# Minibinder substitutions against a DinB family protein

The target was a DinB family protein from an Anaerolineales bacterium.

Target sequence: MMQSTLSVSDLLEALAGFATAVWHTANQPDADWTWRPAEGEWSLVEVVCHLRDVEREVHLPRFREILARDMPFLPGVSSNEWAAPRAYQLQDGPQAAADFCAARLETLTLLRGLDDAAWQRQGRHAFFGATSIRELAGLMRKHDEAHGAQIAALRRHGGGGGKGTQRSQR

Starting binder sequence: SKKKIKFKGYEAEGAQTLEDLLELIKEFIEELQAELKALQNAPDANSPETKKKIKQTKEQIAYSKGKYAEFKKALDNGEDVDITKE

In silico complex, binder last:
Amino acid sequence: MMQSTLSVSDLLEALAGFATAVWHTANQPDADWTWRPAEGEWSLVEVVCHLRDVEREVHLPRFREILARDMPFLPGVSSNEWAAPRAYQLQDGPQAAADFCAARLETLTLLRGLDDAAWQRQGRHAFFGATSIRELAGLMRKHDEAHGAQIAALRRHGGGGGKGTQRSQR
Amino acid sequence: SKKKIKFKGYEAEGAQTLEDLLELIKEFIEELQAELKALQNAPDANSPETKKKIKQTKEQIAYSKGKYAEFKKALDNGEDVDITKE
């Protein structure tokens, strides 16, 4: 749900809170960053790398495009295809979390600077049509919530499991 | 059944399957319909600003419904969709 009744202030607080939660996960001493729950499912490092790269390459560029041009086209992005070719499984989990938080801070700095008119500026979303920055930020929150649930499930396993699935080899 | 549907290829907005994408679009349409109703019932519904928002919301609903139908047909037919084009 877009949660169109949520104030801008409450939305921004939620987006910042998610970054805090991801950072907290990275500082868990027993986190199992590479365990995958099942074949074809992501490990914690893969989820966090995905969050980092979606922030850098999807969320933030969309806001910048809308602020720079009137009604720009916002193409869909195949971000679920990035994990293997970008080797997310082999990356440094705590570093990916730090990088996500830095990217989210950049996004929040941009959004906190917007006046009311800027929040209403639109781009042409590939399947939602004319979509405002306010609506895109709501979609960003839904994306956060989905991956937050995924992270919580991974955390419930990781402290005791250690080596639940095959890790990538070097 | 738990079936991974290959569409070009996506975690668009958190959707990992075409079924997920359809649910996301449906939720968006429902929110737009609620917004449209609120705008039409607002004290300033006849102001130029609110009339513009009403028109924009109606256009967005129509566009999103068209995409829903297109993607639903693709799901029913076992076909890929391409979300990188207008």
């Amino acid at each position: 749900m877009m949660q169109s009744t949520l104030s801008v202030s409450d939305l921004l607080e939620a987006l910042a809170g998610f970054a805090t939660a991801v950072w907290h996960t990275a500082n868990q001493p027993d986190a199992d960053w590479t365990w995958r729950p099942a074949e074809g499912e992501w490990s914690l490092v893969e989820v966090v790398c995905h969050l980092r790269d979606v922030e850098r390459e999807v969320h933030l560029p969309r806001f910048r495009e809308i602020l720079a041009r009137d009604m720009p086209f916002l193409p869909g992005v195949s971000s679920n295809e990035w994990a293997a070719p970008r080797a997310y499984q082999l990356q440094d989990g705590p570093q990916a979390a730090a990088d996500f938080c830095a990217a989210r801070l950049e996004t929040l700095t941009l959004l906190r600077g917007l006046d009311d008119a800027a929040w209403q500026r639109q781009g042409r979303h590939a399947f939602f049509g004319a979509t405002s920055i306010r609506e895109l930020a709501g979609l960003m929150r839904k994306h956060d919530e989905a991956h937050g649930a995924q992270i919580a499930a991974l955390r419930r396993h990781g402290g005791g499991g250690g080596k639940g699935t095959q890790r990538s080899q070097r | 059944s738990k079936k991974k549907i290959k569409f070009k290829g996506y975690e668009a907005e958190g959707a990992q399957t075409l079924e997920d994408l359809l649910e996301l679009i449906k939720e968006f349409i429902e929110e737009l319909q609620a917004e449209l109703k609120a705008l039409q019932n607002a004290p300033d519904a006849n102001s130029p600003e609110t009339k513009k928002k009403i028109k924009q919301t109606k256009e967005q609903i129509a566009y999103s419904k068209g995409k829903y139908a297109e993607f639903k047909k693709a799901l029913d037919n076992g076909e890929d969709v391409d979300i990188t084009k207008e």

All structures, gains, losses and neutral effects reported here were computational estimates rather than measurements.

## The N-terminal loop and helical face

Following substitution of binder glutamate 11 to serine, the complex was predicted to be less stable. This loop glutamate had rested against target Trp42, His50 and Asn80 and hydrogen-bonded to target His50 and His147. Serine was probably too short to reproduce that arrangement, although the candidate could not be placed reliably. The starting design remained the baseline.

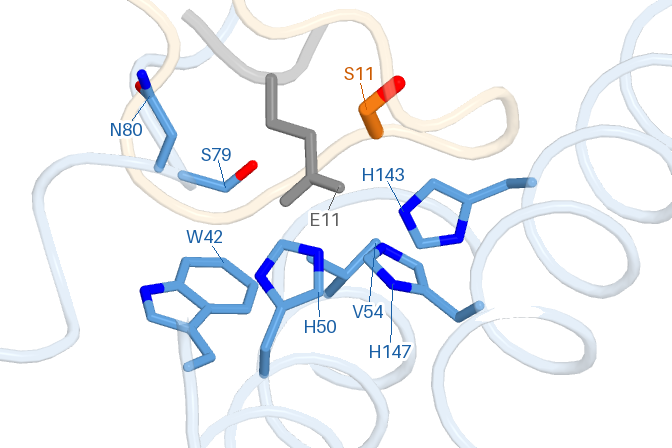
Binder glutamate 11 (gray) to serine (orange), overlaid on the earlier pose, with target residues including Trp42, His50 and His147 in blue. The close-ups each come from a single predicted structure, whose polar contacts are dashed; a bond that most other predictions lack is treated as absent in the text.

The model indicated that serine 64 to threonine weakened the interface. From binder helix 2, serine had hydrogen-bonded to the backbone of target Phe128. Threonine kept a hydroxyl, but its extra methyl may have crowded the site; no dependable pose was available to check this. Serine was retained.

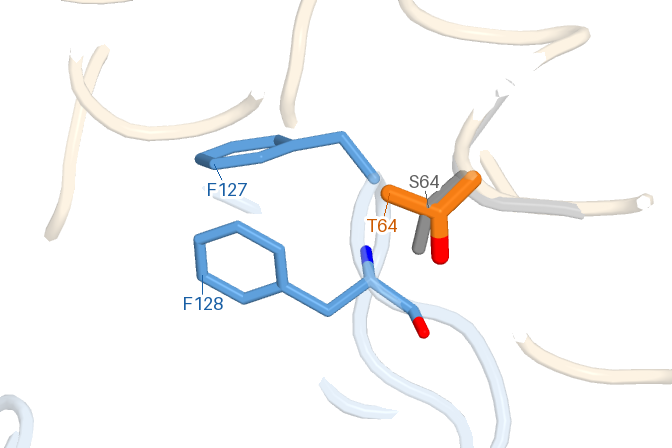
Serine 64 to threonine, overlaid on the earlier pose, with target Phe127 and Phe128.

Our calculations indicated that leucine 32 to lysine strongly favored complex formation. In binder helix 1, leucine had only grazed target Glu135, whereas lysine formed a salt bridge with it. Binder Ser64 also gained a hydrogen bond to the backbone of target Phe127. These gains apparently outweighed lost polar contacts with target Arg62, His125 and Lys142. This candidate became the baseline.

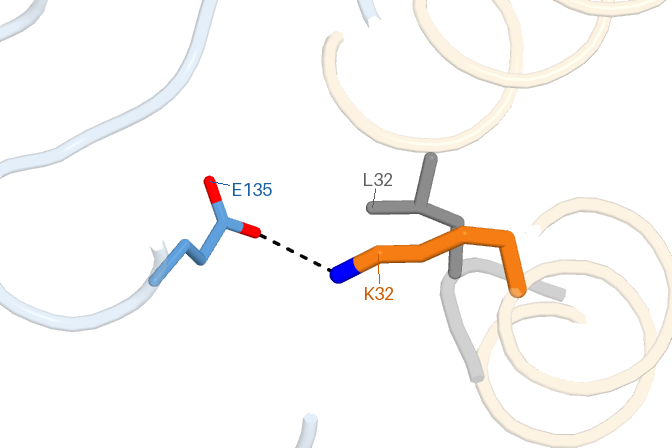
Leucine 32 to lysine, with target Glu135.

Against this baseline, glutamate 11 to serine gave roughly equivalent predicted binding and was not kept. The glutamate now lay against target His125 and Phe127 and paired with target Arg62. Serine made only light contact, but binder Glu13 took over the salt bridge, which may explain the tolerance.

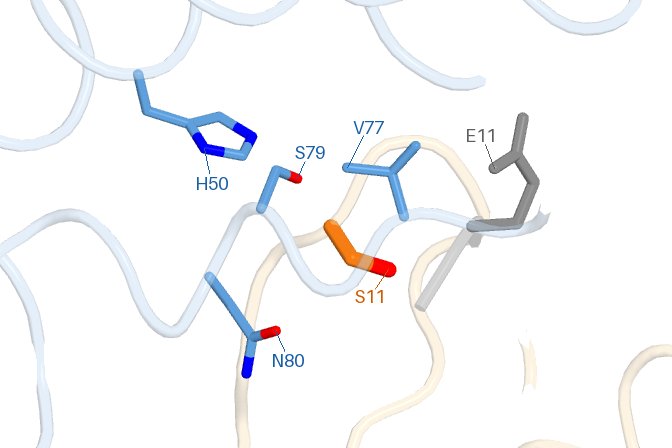
Glutamate 11 to serine, with the old binder overlaid on the new pose beside target His50, Val77, Ser79 and Asn80.

## Helix 2 and loop position 11

Phenylalanine 71 to isoleucine seemed to leave predicted affinity where it was. Both side chains reached target Phe127 from helix 2, suggesting that this hydrophobic contact did not require an aromatic ring. The baseline kept phenylalanine.

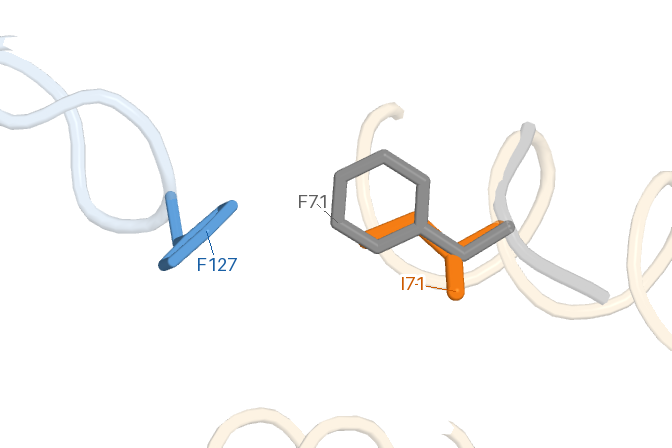
Phenylalanine 71 to isoleucine, with target Phe127.

After substitution of lysine 53 to tryptophan, the modelled complex was less stable. The helix 2 lysine had made no consistent target contact, while tryptophan leaned against target Gln120. However, the binder shifted and its Glu11 lost the salt bridge to target Arg62, possibly costing more than the added packing supplied. The candidate was dropped.

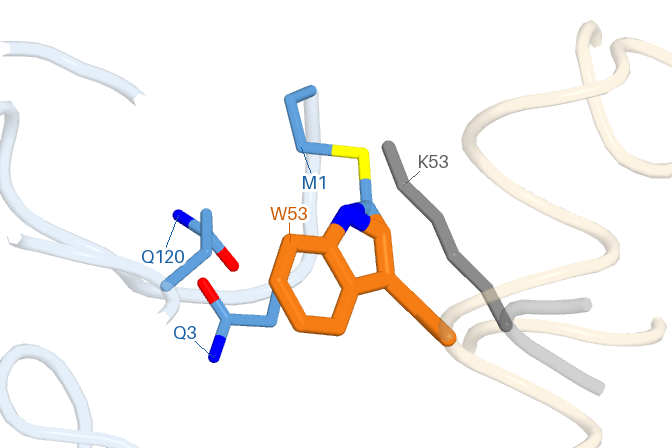
Lysine 53 to tryptophan, with target Met1, Gln3 and Gln120.

According to the model, glutamate 11 to glycine strengthened the interface. Glycine gave up the glutamate's packing and salt bridge, but the binder repositioned: its Ala12 met target Val58, and its Glu13 paired with target Arg62 and lay against target Phe127. Removing the side chain may have let these loop neighbours settle better. Glycine was carried forward.

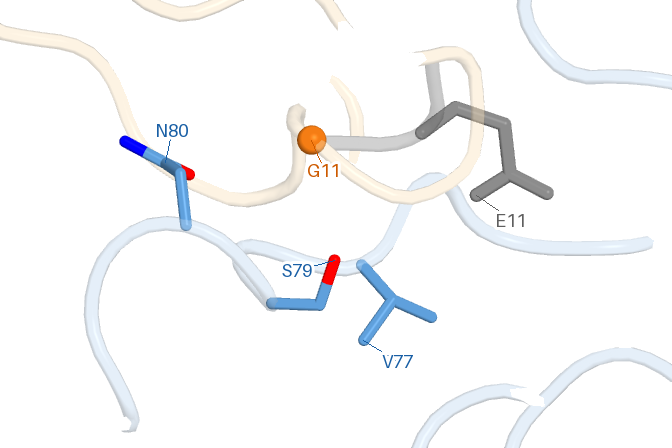
Glutamate 11 to glycine, with the old binder overlaid on the new pose beside target Val77, Ser79 and Asn80.

## The helical face and its edges

In our calculations, glutamate 31 to valine disfavored complex formation. The helix 1 glutamate had lightly contacted target Met2 and Lys142; valine only brushed target Met1, and the pose moved. Lost attraction to the lysine or valine's poor helix propensity could have contributed, but these faint contacts did not establish a cause. Glutamate stayed.

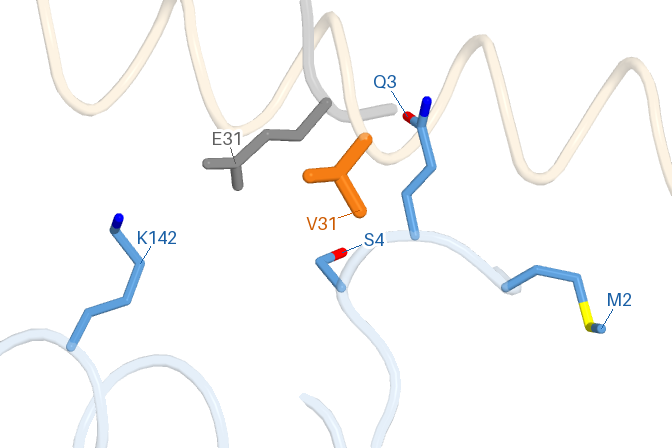
Glutamate 31 to valine, with target Met2, Gln3, Ser4 and Lys142.

Relative to the baseline, tyrosine 63 to lysine was about equivalent in computed binding. The helix 2 tyrosine had covered target Phe127, Phe128 and Gly129, whereas lysine merely skimmed target Met71 and Ala130. Other contacts also lapsed, but new packing of binder Phe28 and Lys32 around target Glu135 may have compensated. The baseline was unchanged.

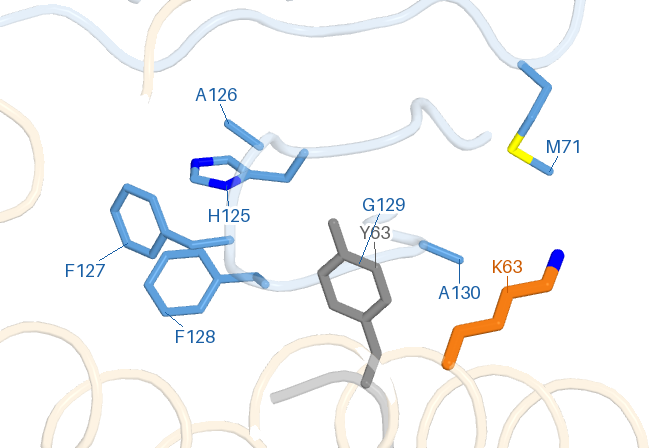
Tyrosine 63 to lysine, with target Met71 and His125 through Ala130.

Together, alanine 15 to valine and isoleucine 25 to histidine appeared to leave predicted affinity far lower. The loop alanine had scarcely reached target Asn80, while the helix 1 isoleucine had packed against target Phe127. A polar histidine plausibly suited that hydrophobic site poorly, but the candidate had no reliable pose and neither substitution was tested alone. Both were discarded.

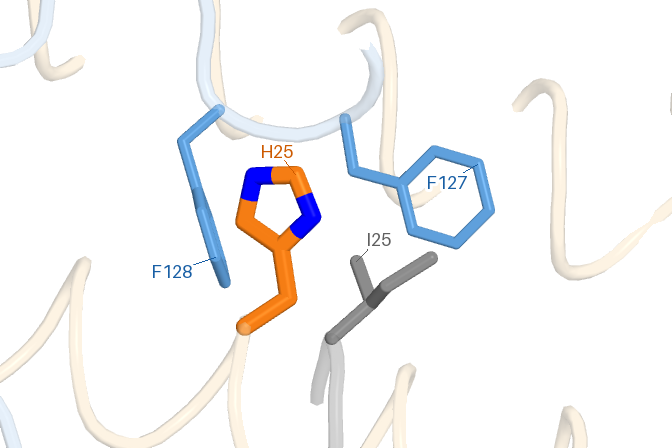
Isoleucine 25 to histidine, with target Phe127 and Phe128.

Following the paired substitutions glycine 11 to serine and phenylalanine 71 to tyrosine, the predicted complex was more stable. Serine, like glycine, made glancing contact with target His50, Ser79 and His143, and tyrosine preserved the packing against target Phe127. These similar contacts did not explain the gain, and neither substitution could be credited alone. Both entered the baseline.

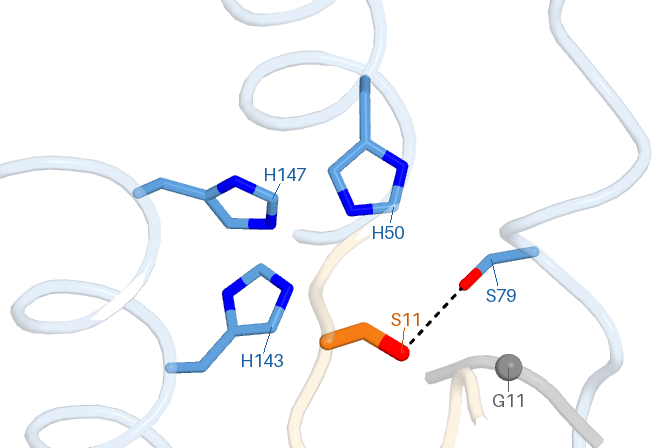
Glycine 11 to serine, with the old binder overlaid on the new pose beside target His50, Ser79, His143 and His147.

## The flanking loops and helix 1

The model suggested that glutamine 16 to glutamate with lysine 85 to tryptophan greatly weakened the interface. Before and after, these loop positions only grazed target Asn80 and Phe73, respectively. Binder Ile83 lost its packing against target Val77, but the contacts did little to explain so large a decline. Neither substitution was kept.

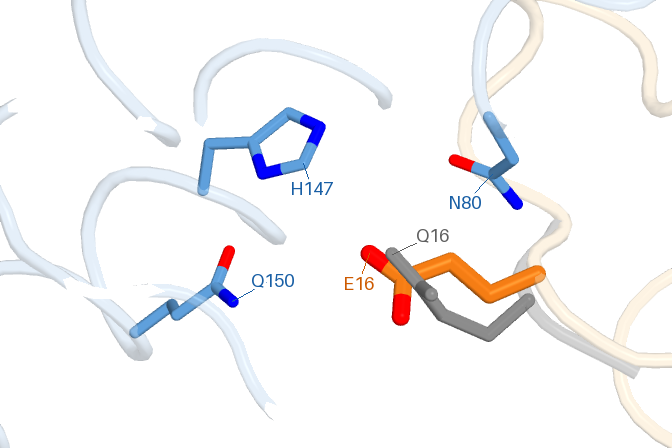
Glutamine 16 to glutamate, with the old binder overlaid on the new pose beside target Asn80, His147 and Gln150.

We calculated that isoleucine 25 to methionine with isoleucine 83 to phenylalanine strongly disfavored complex formation. Both positions still contacted target Phe127. Loop residue 83 kept its backbone hydrogen bond to target Gly76 but no longer packed against target Ser78. The compact, branched isoleucines may have fitted better, although their contributions were not separated. Both isoleucines were retained.

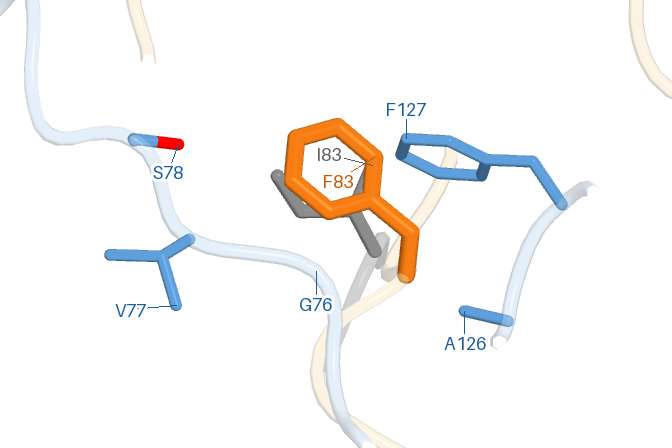
Isoleucine 83 to phenylalanine, with target Gly76, Val77, Ser78 and Phe127.

Compared with the baseline, phenylalanine 28 to histidine with glutamate 86 to proline gave weaker predicted binding. In helix 1, histidine still met target Phe128, though with a more polar ring. At the binder's C-terminus, proline kept contact with target Phe73 but lost the salt bridge to target Arg124. Either change could have been responsible, and the pair was dropped.

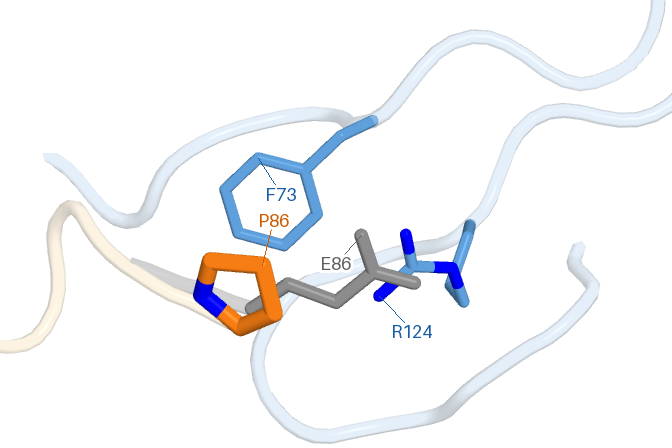
Glutamate 86 to proline, with target Phe73 and Arg124.

Tyrosine 10 to leucine with glutamate 86 to glutamine seemed to lower the expected affinity. The loop tyrosine had rested on target His147 and Gln150; leucine instead met target Ser78 and Asn80 and formed a backbone hydrogen bond with target Val77. Glutamine stayed against target Phe73 but, being neutral, could not form the salt bridge to target Arg124. That loss recurred here, suggesting that the charge mattered, though it was never isolated. The baseline stood.

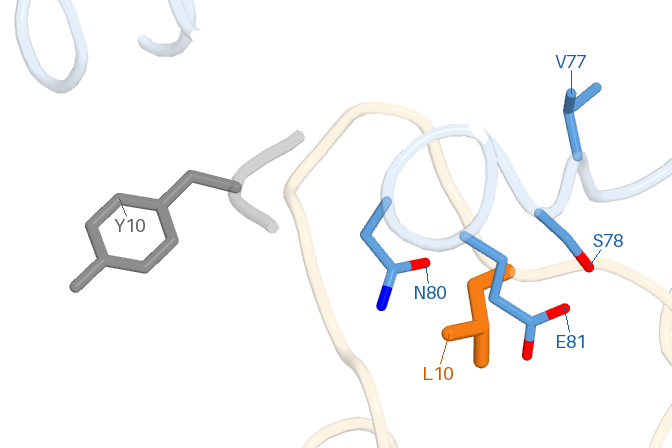
Tyrosine 10 to leucine, with the old binder overlaid on the new pose beside target Val77, Ser78, Asn80 and Glu81.

## The interface as a whole

The best design carried Ser11, Lys32 and Tyr71. It was predicted to bind far better than the start, with a confidently modelled interface.

Final binder sequence: SKKKIKFKGYSAEGAQTLEDLLELIKEFIEEKQAELKALQNAPDANSPETKKKIKQTKEQIAYSKGKYAEYKKALDNGEDVDITKE

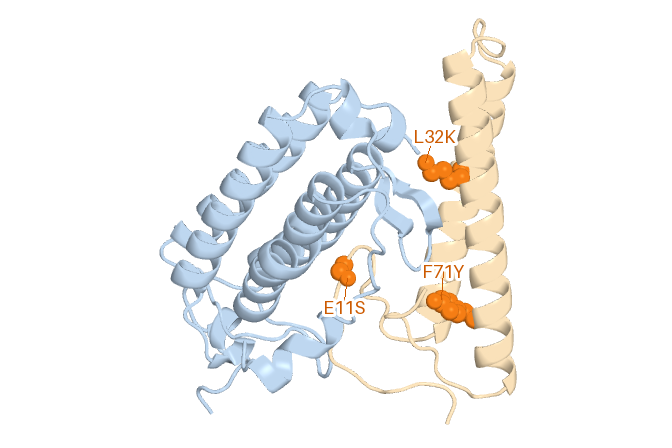
The final complex, with the target pale blue, the binder pale orange and side chains differing from the start as orange spheres.

The predictions favored a hydrophobic binder surface around target Phe127 and Phe128, supplied by binder Leu21, Leu24, Ile25, Phe28, Tyr63, Tyr71 and Ile83. Positions 63 and 71 tolerated non-aromatic replacements. Binder Gln60, Ser64 and the Ile83 main chain added hydrogen bonds to the target backbone, and binder Tyr10 lay against target His147 and Gln150.

Around this patch, the favored design presented complementary charges. Binder Lys32 opposite target Glu135 had the clearest support, while binder Glu13, Glu31 and Glu86 paired with target Arg62, Lys142 and Arg124, respectively. A small residue suited binder position 11 once Lys32 was present.

The predictions disfavored threonine at binder position 64, valine at 31 and tryptophan at 53. On the less specific evidence of paired substitutions, they also argued against replacing binder Tyr10, Ile25, Phe28 or Ile83, removing the charge at 86, or combining glutamate at 16 with tryptophan at 85.